A minibinder against a bS18 alanine N-acetyltransferase

A tryptophan on a β-strand, with aliphatic and charged residues nearby, marked the binding site on the target, the [ribosomal protein bS18]-alanine N-acetyltransferase of Synechococcales. All structures and binding effects described here were predicted by computation, and none was measured.

Target sequence: MVTGPAPLSLSDLAACLQLDQQALGGLWTESQWRTELQEASRPGVGLWQGEALVAMACGWLILDELHITVVAVDPQWRRLGLGQQVLAALLAEARGRAASRATLEVATGNGAARGLYARFGFRDAGIRRGYYRSGEDALIQWLDLRT

Starting binder, 94 residues: QLDELDLDLSDEEIREYMKDQIRQAILDLLEEDEDGDYTSDELEKKFEKAFKKAADELGLDPDSDRMIELKRAFIKLFFREIRIAMKYAQAVAQ

Structure prediction before any mutation:
Amino acid sequence: MVTGPAPLSLSDLAACLQLDQQALGGLWTESQWRTELQEASRPGVGLWQGEALVAMACGWLILDELHITVVAVDPQWRRLGLGQQVLAALLAEARGRAASRATLEVATGNGAARGLYARFGFRDAGIRRGYYRSGEDALIQWLDLRT
Amino acid sequence: QLDELDLDLSDEEIREYMKDQIRQAILDLLEEDEDGDYTSDELEKKFEKAFKKAADELGLDPDSDRMIELKRAFIKLFFREIRIAMKYAQAVAQ
């Protein structure tokens, strides 16, 4: 039974590292995850199956903006709506902290993620060429959070 | 005094100067440690130092209403570009 969404904290460091490795190939080091999980301006939320973290979403709150840094779902738990659930929870947290906009980067070839973000109303706003190690471009997207 | 700093600069000229100086501060920070894991407090302090220095170079009061509005725009730029550069650098390394 999947539980959450729940706030991520430093006690979840090992789980975040494991999910990062499994879903993203190791986006951040342990030191970077430790900093992310300790920073009040860097909220994260997770979904759990027992003691295993199966989805997470994280971002930086910068004044009135949420900058989404991670949306990850365990490969064995995909296509169950968990990415939508954690992203919705992160956006709700940001709205509760007076964010008026959210932004992210997504690989141009990542159709699944782009489809998810489109359902939330994210719109294209630019491209960062060669952003990823593969040389793939990143699509920059924005979402208006105001009611 | 040295107020020959041409205080008749347009808002666009001020914005472009500040933007260039903030971008240089980002590059300097990344040269120090491309994989750095800076706290929000550390980043804010580095931004405030760079912003104040650039405003002083233009002879502008960094606490004026005009400059406070610019500060809000540029802190967003600073944090966003640092976040992106940190993610880019790590993605390239792996």

The binder placed L43, F79 and R83 against that tryptophan, target W60. Its third helix supplied most contacts, and the loop leading into its second helix added others. Each mutant was compared with the template, the best design up to that point. All substitutions were in the binder.

1. T39→Y + I84→W was predicted to be very harmful. The loop tyrosine lost the threonine's contact with target E39. On the third helix, the tryptophan hydrogen-bonded to target E105 and lay against R128 and I140, but left Y131. The binder shifted and its loop lost hydrogen bonds to target S31 and R42, perhaps outweighing the new contacts.

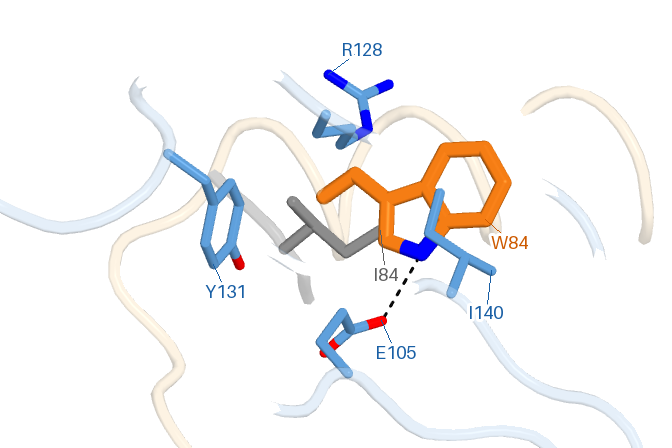
I84→W near target E105, R128, Y131 and I140, with the old side chain gray, the new one orange and target residues blue. Dashes in these pictures mark polar contacts in a single prediction; a bond that most other predictions lack is treated as absent in the text.

2. R83→Q + V92→T + Q94→N ranked level with the template, which was retained. Glutamine still rested on target W60 and T69, but lacked the arginine's hydrogen bond to H67 and salt bridge to E105. New contacts from binder T92 to target R133 and from binder R80 to target T103 may have compensated.

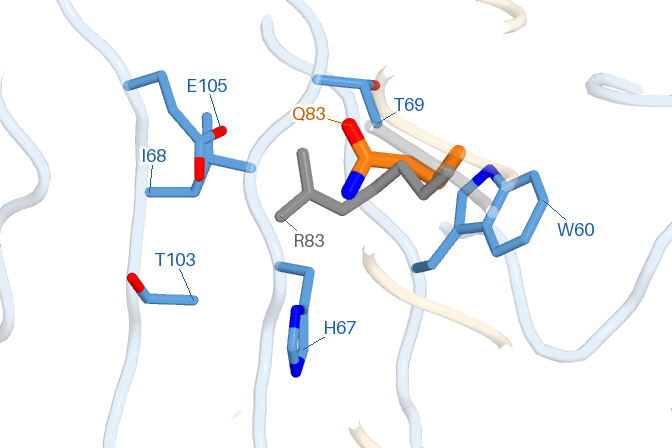
R83→Q beside target W60, H67, T69 and E105.

3. With S40→Q + E81→D + V92→Q, the modelled interface deteriorated sharply, and no reliable binding arrangement emerged. Binder S40, on the second helix, had hydrogen-bonded to target E39 and S41, and binder E81 had paired with target R128. A longer side chain at 40 or a shorter acid at 81 could have upset these distances.

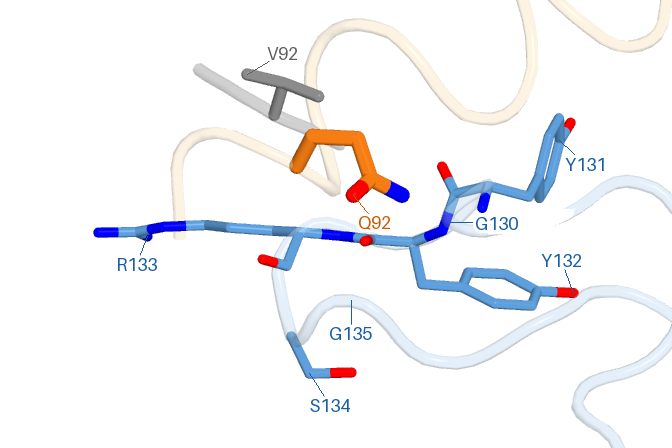
V92→Q near target Y131, Y132 and R133, overlaid on the template's pose.

4. E34→P + I84→K + K87→G left predicted binding essentially unchanged, and the template stood. The new lysine kept contact with target Y131 but approached the like-charged R128, while glycine only grazed target L27. The binder shifted, moving its Y88 from target Y131 onto W28, Q32 and W60, which possibly offset the losses.

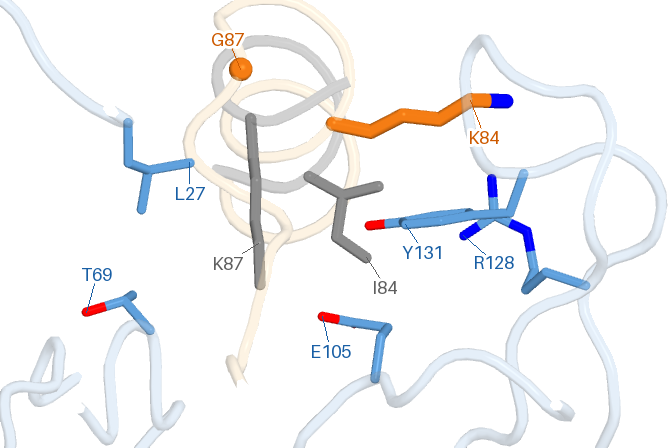
I84→K and K87→G among target L27, E105, R128 and Y131.

5. R72→V + E81→D + R83→M was computed to be highly unfavorable, with no dependable placement of the binder. Binder R72 had leaned on target L63, while E81 and R83 had formed salt bridges to target R128 and E105. Methionine could not supply the second, and aspartate may have been too short for the first.

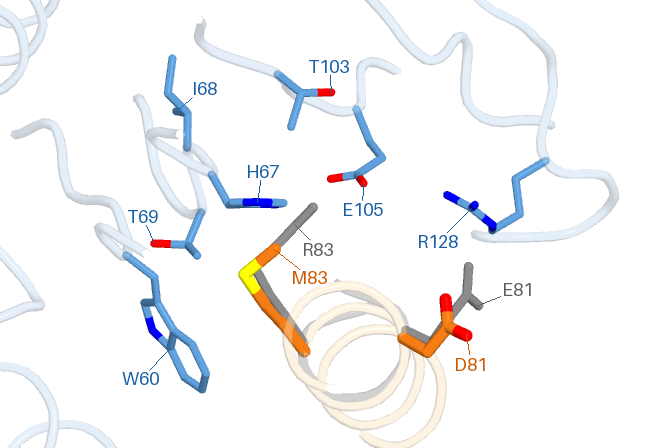
R83→M and E81→D near target W60, H67, E105 and R128.

6. D37→E + E81→R + Q90→N ranked far lower, and its position on the target was uncertain. Binder D37 and Q90 had hydrogen-bonded to target S31 and Q32, respectively, and both changed length. Arginine at 81 would also have faced target R128 with a like charge.

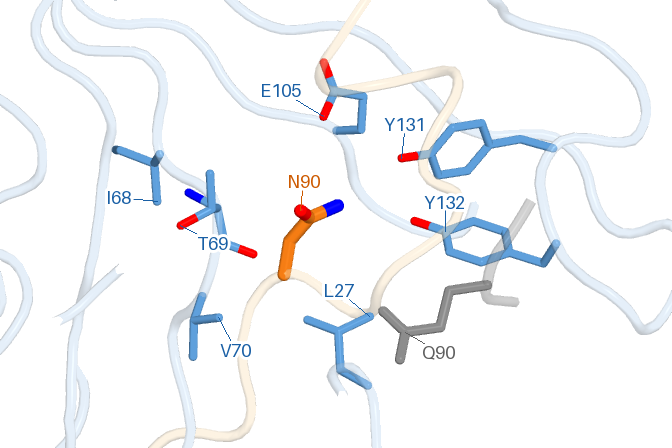
Q90→N near target L27, T69 and Y131, overlaid on the template's pose.

7. Predicted binding was much weaker for D37→E + R83→Y + K87→I, which yielded no trustworthy complex. Two flexible cations, previously against target W60 and L27, became a rigid ring and a branched hydrocarbon. Poor fit was plausible, though the lengthened loop acid could also have contributed.

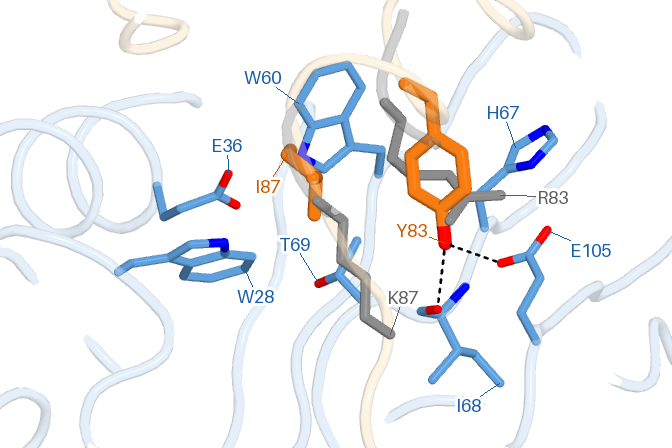
R83→Y and K87→I among target W28, W60, H67 and E105.

8. T39→I + E81→K was predicted to be severely harmful, leaving the binding geometry unresolved. Isoleucine removed a hydroxyl beside target E39, and lysine reversed the charge opposite target R128. Every mutant that altered binder E81 had fared badly, suggesting that its salt bridge mattered, although it was never changed alone.

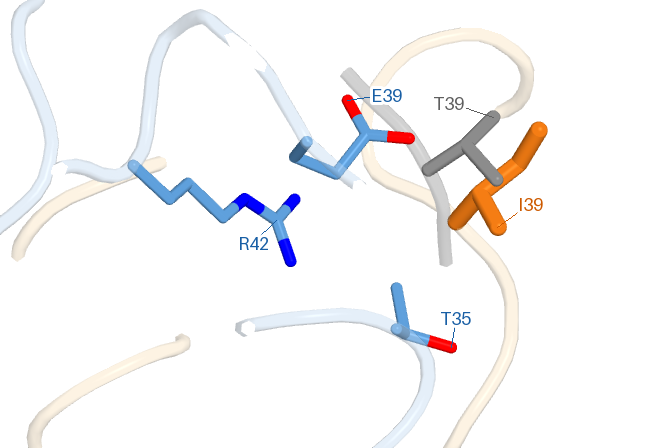
T39→I near target T35, E39 and R42, overlaid on the template's pose.

9. The modelled interface deteriorated with L43→E + M86→R + Q94→N. Binder residue 43 exchanged contact with target W60 for a salt bridge to R42, and residue 86 lost its faint touch on W60. Binder N94 gained a backbone hydrogen bond to target R79, but the loop lost one to R42. The new polar contacts apparently did not make up for the nonpolar cover removed from the tryptophan.

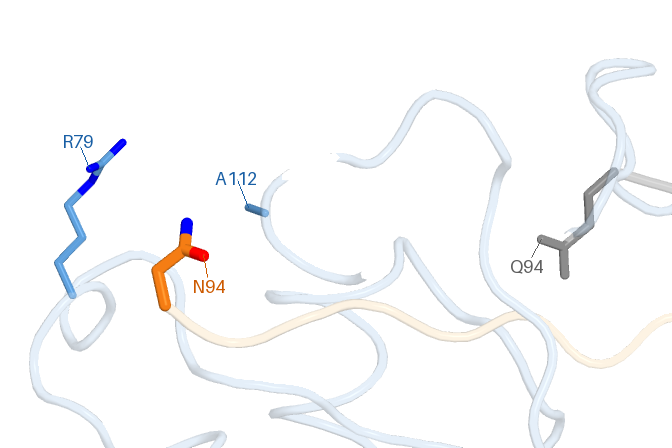
Q94→N near target R79 and A112, with the template overlaid on the mutant's pose.

10. D35→S + L43→F ranked much lower and could not be placed with confidence. Binder D35 had only brushed target Q32, whereas L43 had rested on target W60. Together with the preceding mutant, this hinted that position 43 needed leucine's size and shape as well as its nonpolar character.

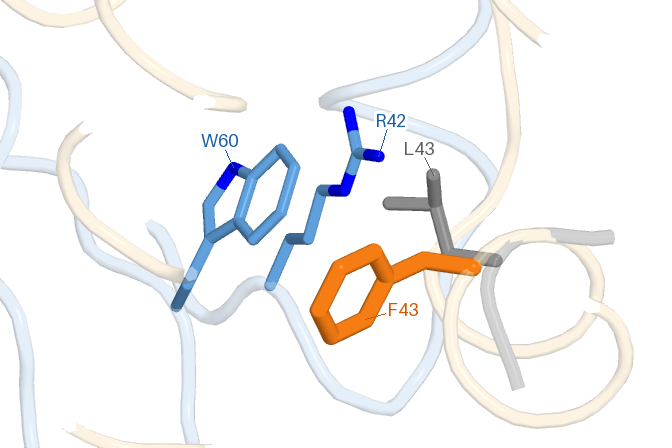
L43→F beside target R42 and W60.

11. I75→T + R83→D was computed to be strongly unfavorable, and no credible pose was found. Threonine reduced the nonpolar surface that binder I75 had offered target L63. Aspartate put a negative charge where arginine had paired with target E105, probably turning attraction into repulsion.

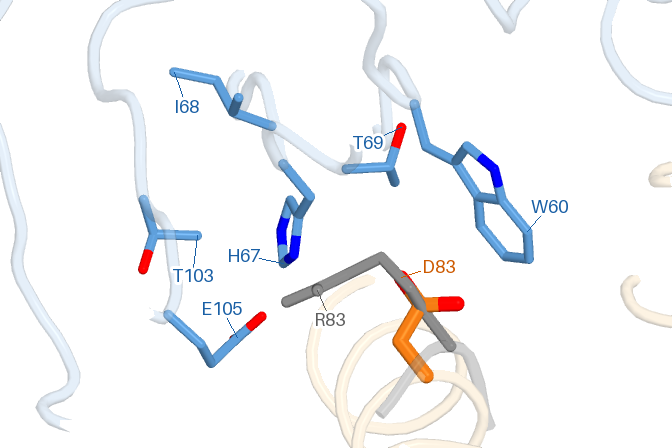
R83→D near target W60, H67 and E105, overlaid on the template's pose.

12. With D6→E + D35→E + V92→A, the modelled interface improved, and this mutant became the template. Binder E35 made a backbone hydrogen bond to target Q32, which the aspartate had scarcely reached, and binder Q90 settled against the same residue. A92, near the end of the third helix, met target R133, while E6 made no lasting contact. A closer fit at the margins may have explained the gain, but no substitution was isolated.

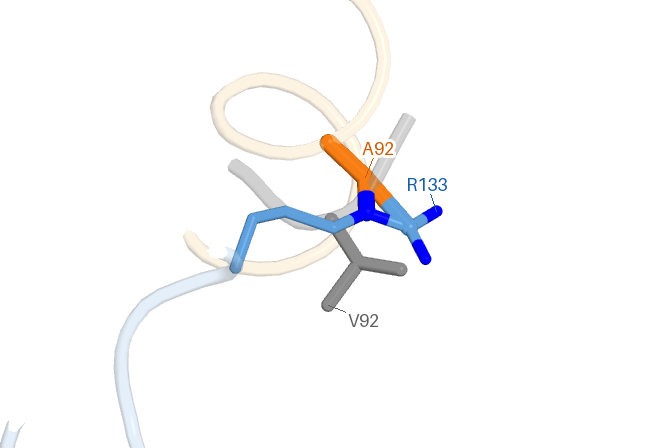
V92→A beside target R133.

13. A73→K + I84→Y + Y88→L ranked lower than the new template. Binder Y84 kept the isoleucine's contacts with target R128 and Y131 but not E105. L88 touched only target Y131, where tyrosine had also reached Y132, and K73 found no steady partner. Binder K87 lost a hydrogen bond to the target T69 backbone, so a looser fit along the helix seemed a possible cause.

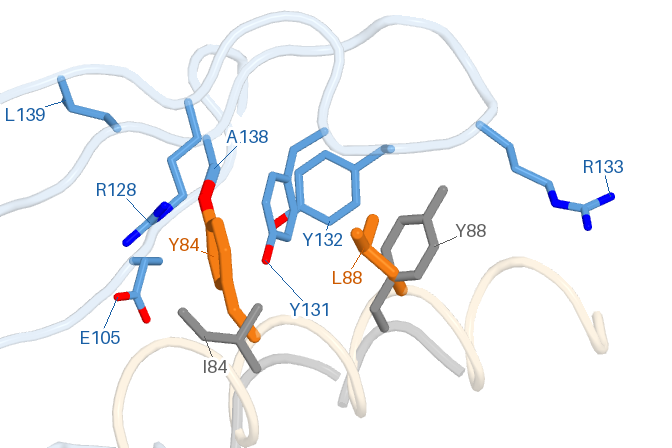
I84→Y and Y88→L near target E105, R128, Y131 and Y132.

14. D33→N + I84→Y was predicted to be helpful, and both substitutions were carried forward. This time the tyrosine lay against target E105 and R128, giving up Y131, while binder N33 stayed out of steady contact. Hydrogen bonds appeared from the binder G36 backbone to target Q32 and from binder R83 to target H67, and binder M86 reached target W28. The contrast with mutant 13 suggested that the effect of Y84 depended on its companions, perhaps on keeping Y88.

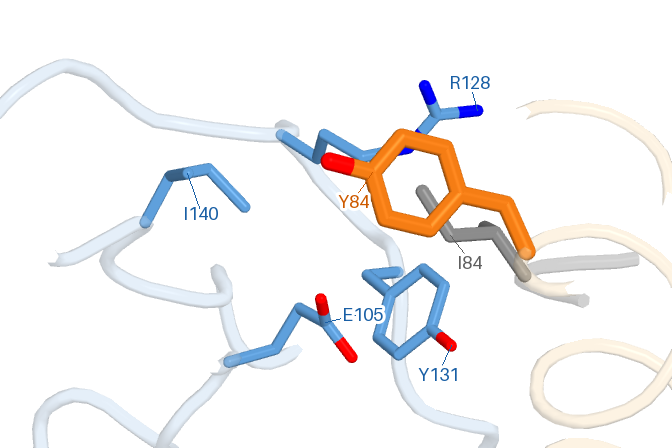
I84→Y among target E105, R128, Y131 and I140.

15. R83→E + A93→Y made predicted binding far weaker, with no well-defined complex. Binder A93 had lacked a target partner, whereas R83 had engaged target W60, H67, T69 and E105. As in mutant 11, an acid facing E105 was the likely problem, since neutral glutamine had been tolerated in mutant 2.

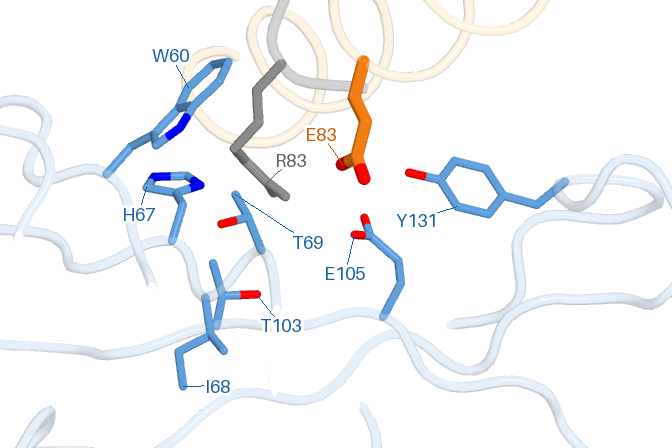
R83→E near target W60, H67, T69 and E105.

16. The modelled interface deteriorated greatly with Q24→P + D65→E. Neither binder position held a target contact before or after, and the small changes elsewhere did not explain so large an effect. Proline, which lacks a backbone NH, may have disrupted the first helix.

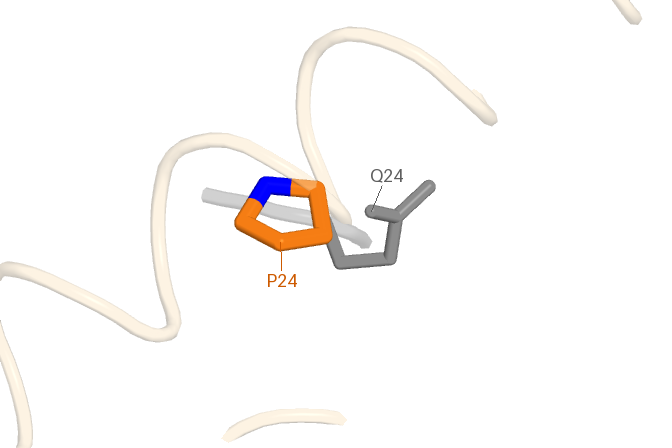
Q24→P, with no target residue close enough to be drawn.

17. Y38→P + K87→G + Y88→L was computed to be very unfavorable. Proline preserved the backbone hydrogen bond to target R42, but glycine gave up the lysine's salt bridge to target E105, hydrogen bond to the T69 backbone and contact with Y131. The binder shifted, bringing L88 onto target W28, Q32 and W60, and its loop lost bonds to target S31 and Q32. Glycine had been tolerated in mutant 4, whose template lacked these lysine contacts, so its cost probably depended on context.

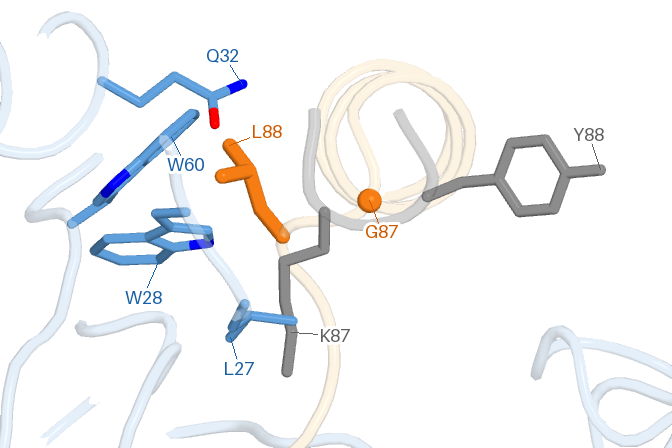
Y88→L and K87→G near target L27, W28, Q32 and W60, with the template overlaid on the mutant's pose.

18. Y38→P + K87→G + Q90→G also ranked far lower. The same lysine contacts vanished, along with the hydrogen bonds from binder Q90 to target Q32 and the L27 backbone. The binder again shifted, and two glycines a turn apart may also have loosened the helix.

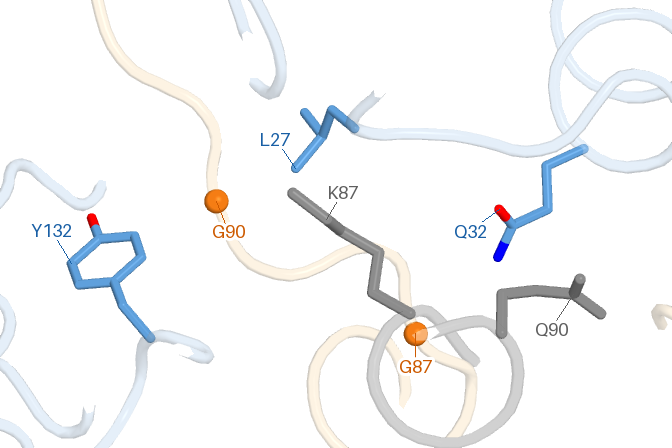
Q90→G and K87→G near target L27, Q32 and Y132, with the template overlaid on the mutant's pose.

Mutant 14 was the best design overall, carrying D6→E + D33→N + D35→E + I84→Y + V92→A. It ranked far higher than the starting binder, and its interface was predicted with confidence.

Final sequence: QLDELELDLSDEEIREYMKDQIRQAILDLLEENEEGDYTSDELEKKFEKAFKKAADELGLDPDSDRMIELKRAFIKLFFREIRYAMKYAQAAAQ

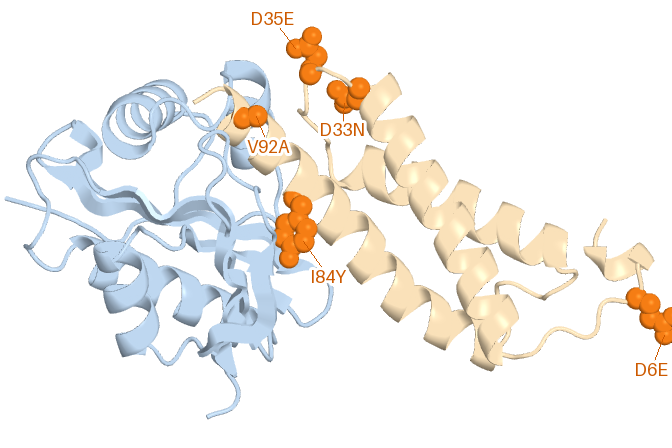
The final complex, with the target pale blue, the binder pale orange and side chains that differ from the start as orange spheres.

Although substitutions were always tested in groups, the predictions favored nonpolar binder side chains over the target's hydrophobic patch: L43, F79 and M86 on W60, and I75 on L63. Around them, they favored complementary charges, with binder K76 facing target D64 and E65, binder E81 facing target R128, and binder R83 and K87 facing target E105. Binder D37, S40 and Q90 supplied hydrogen bonds at the edges, and the best model had tyrosines at 84 and 88 and a small residue at 92. The predictions argued against shortening or reversing the charge at 81, acids at 83, charge or extra bulk at 43, proline within the first helix, and glycine in place of well-connected side chains on the third.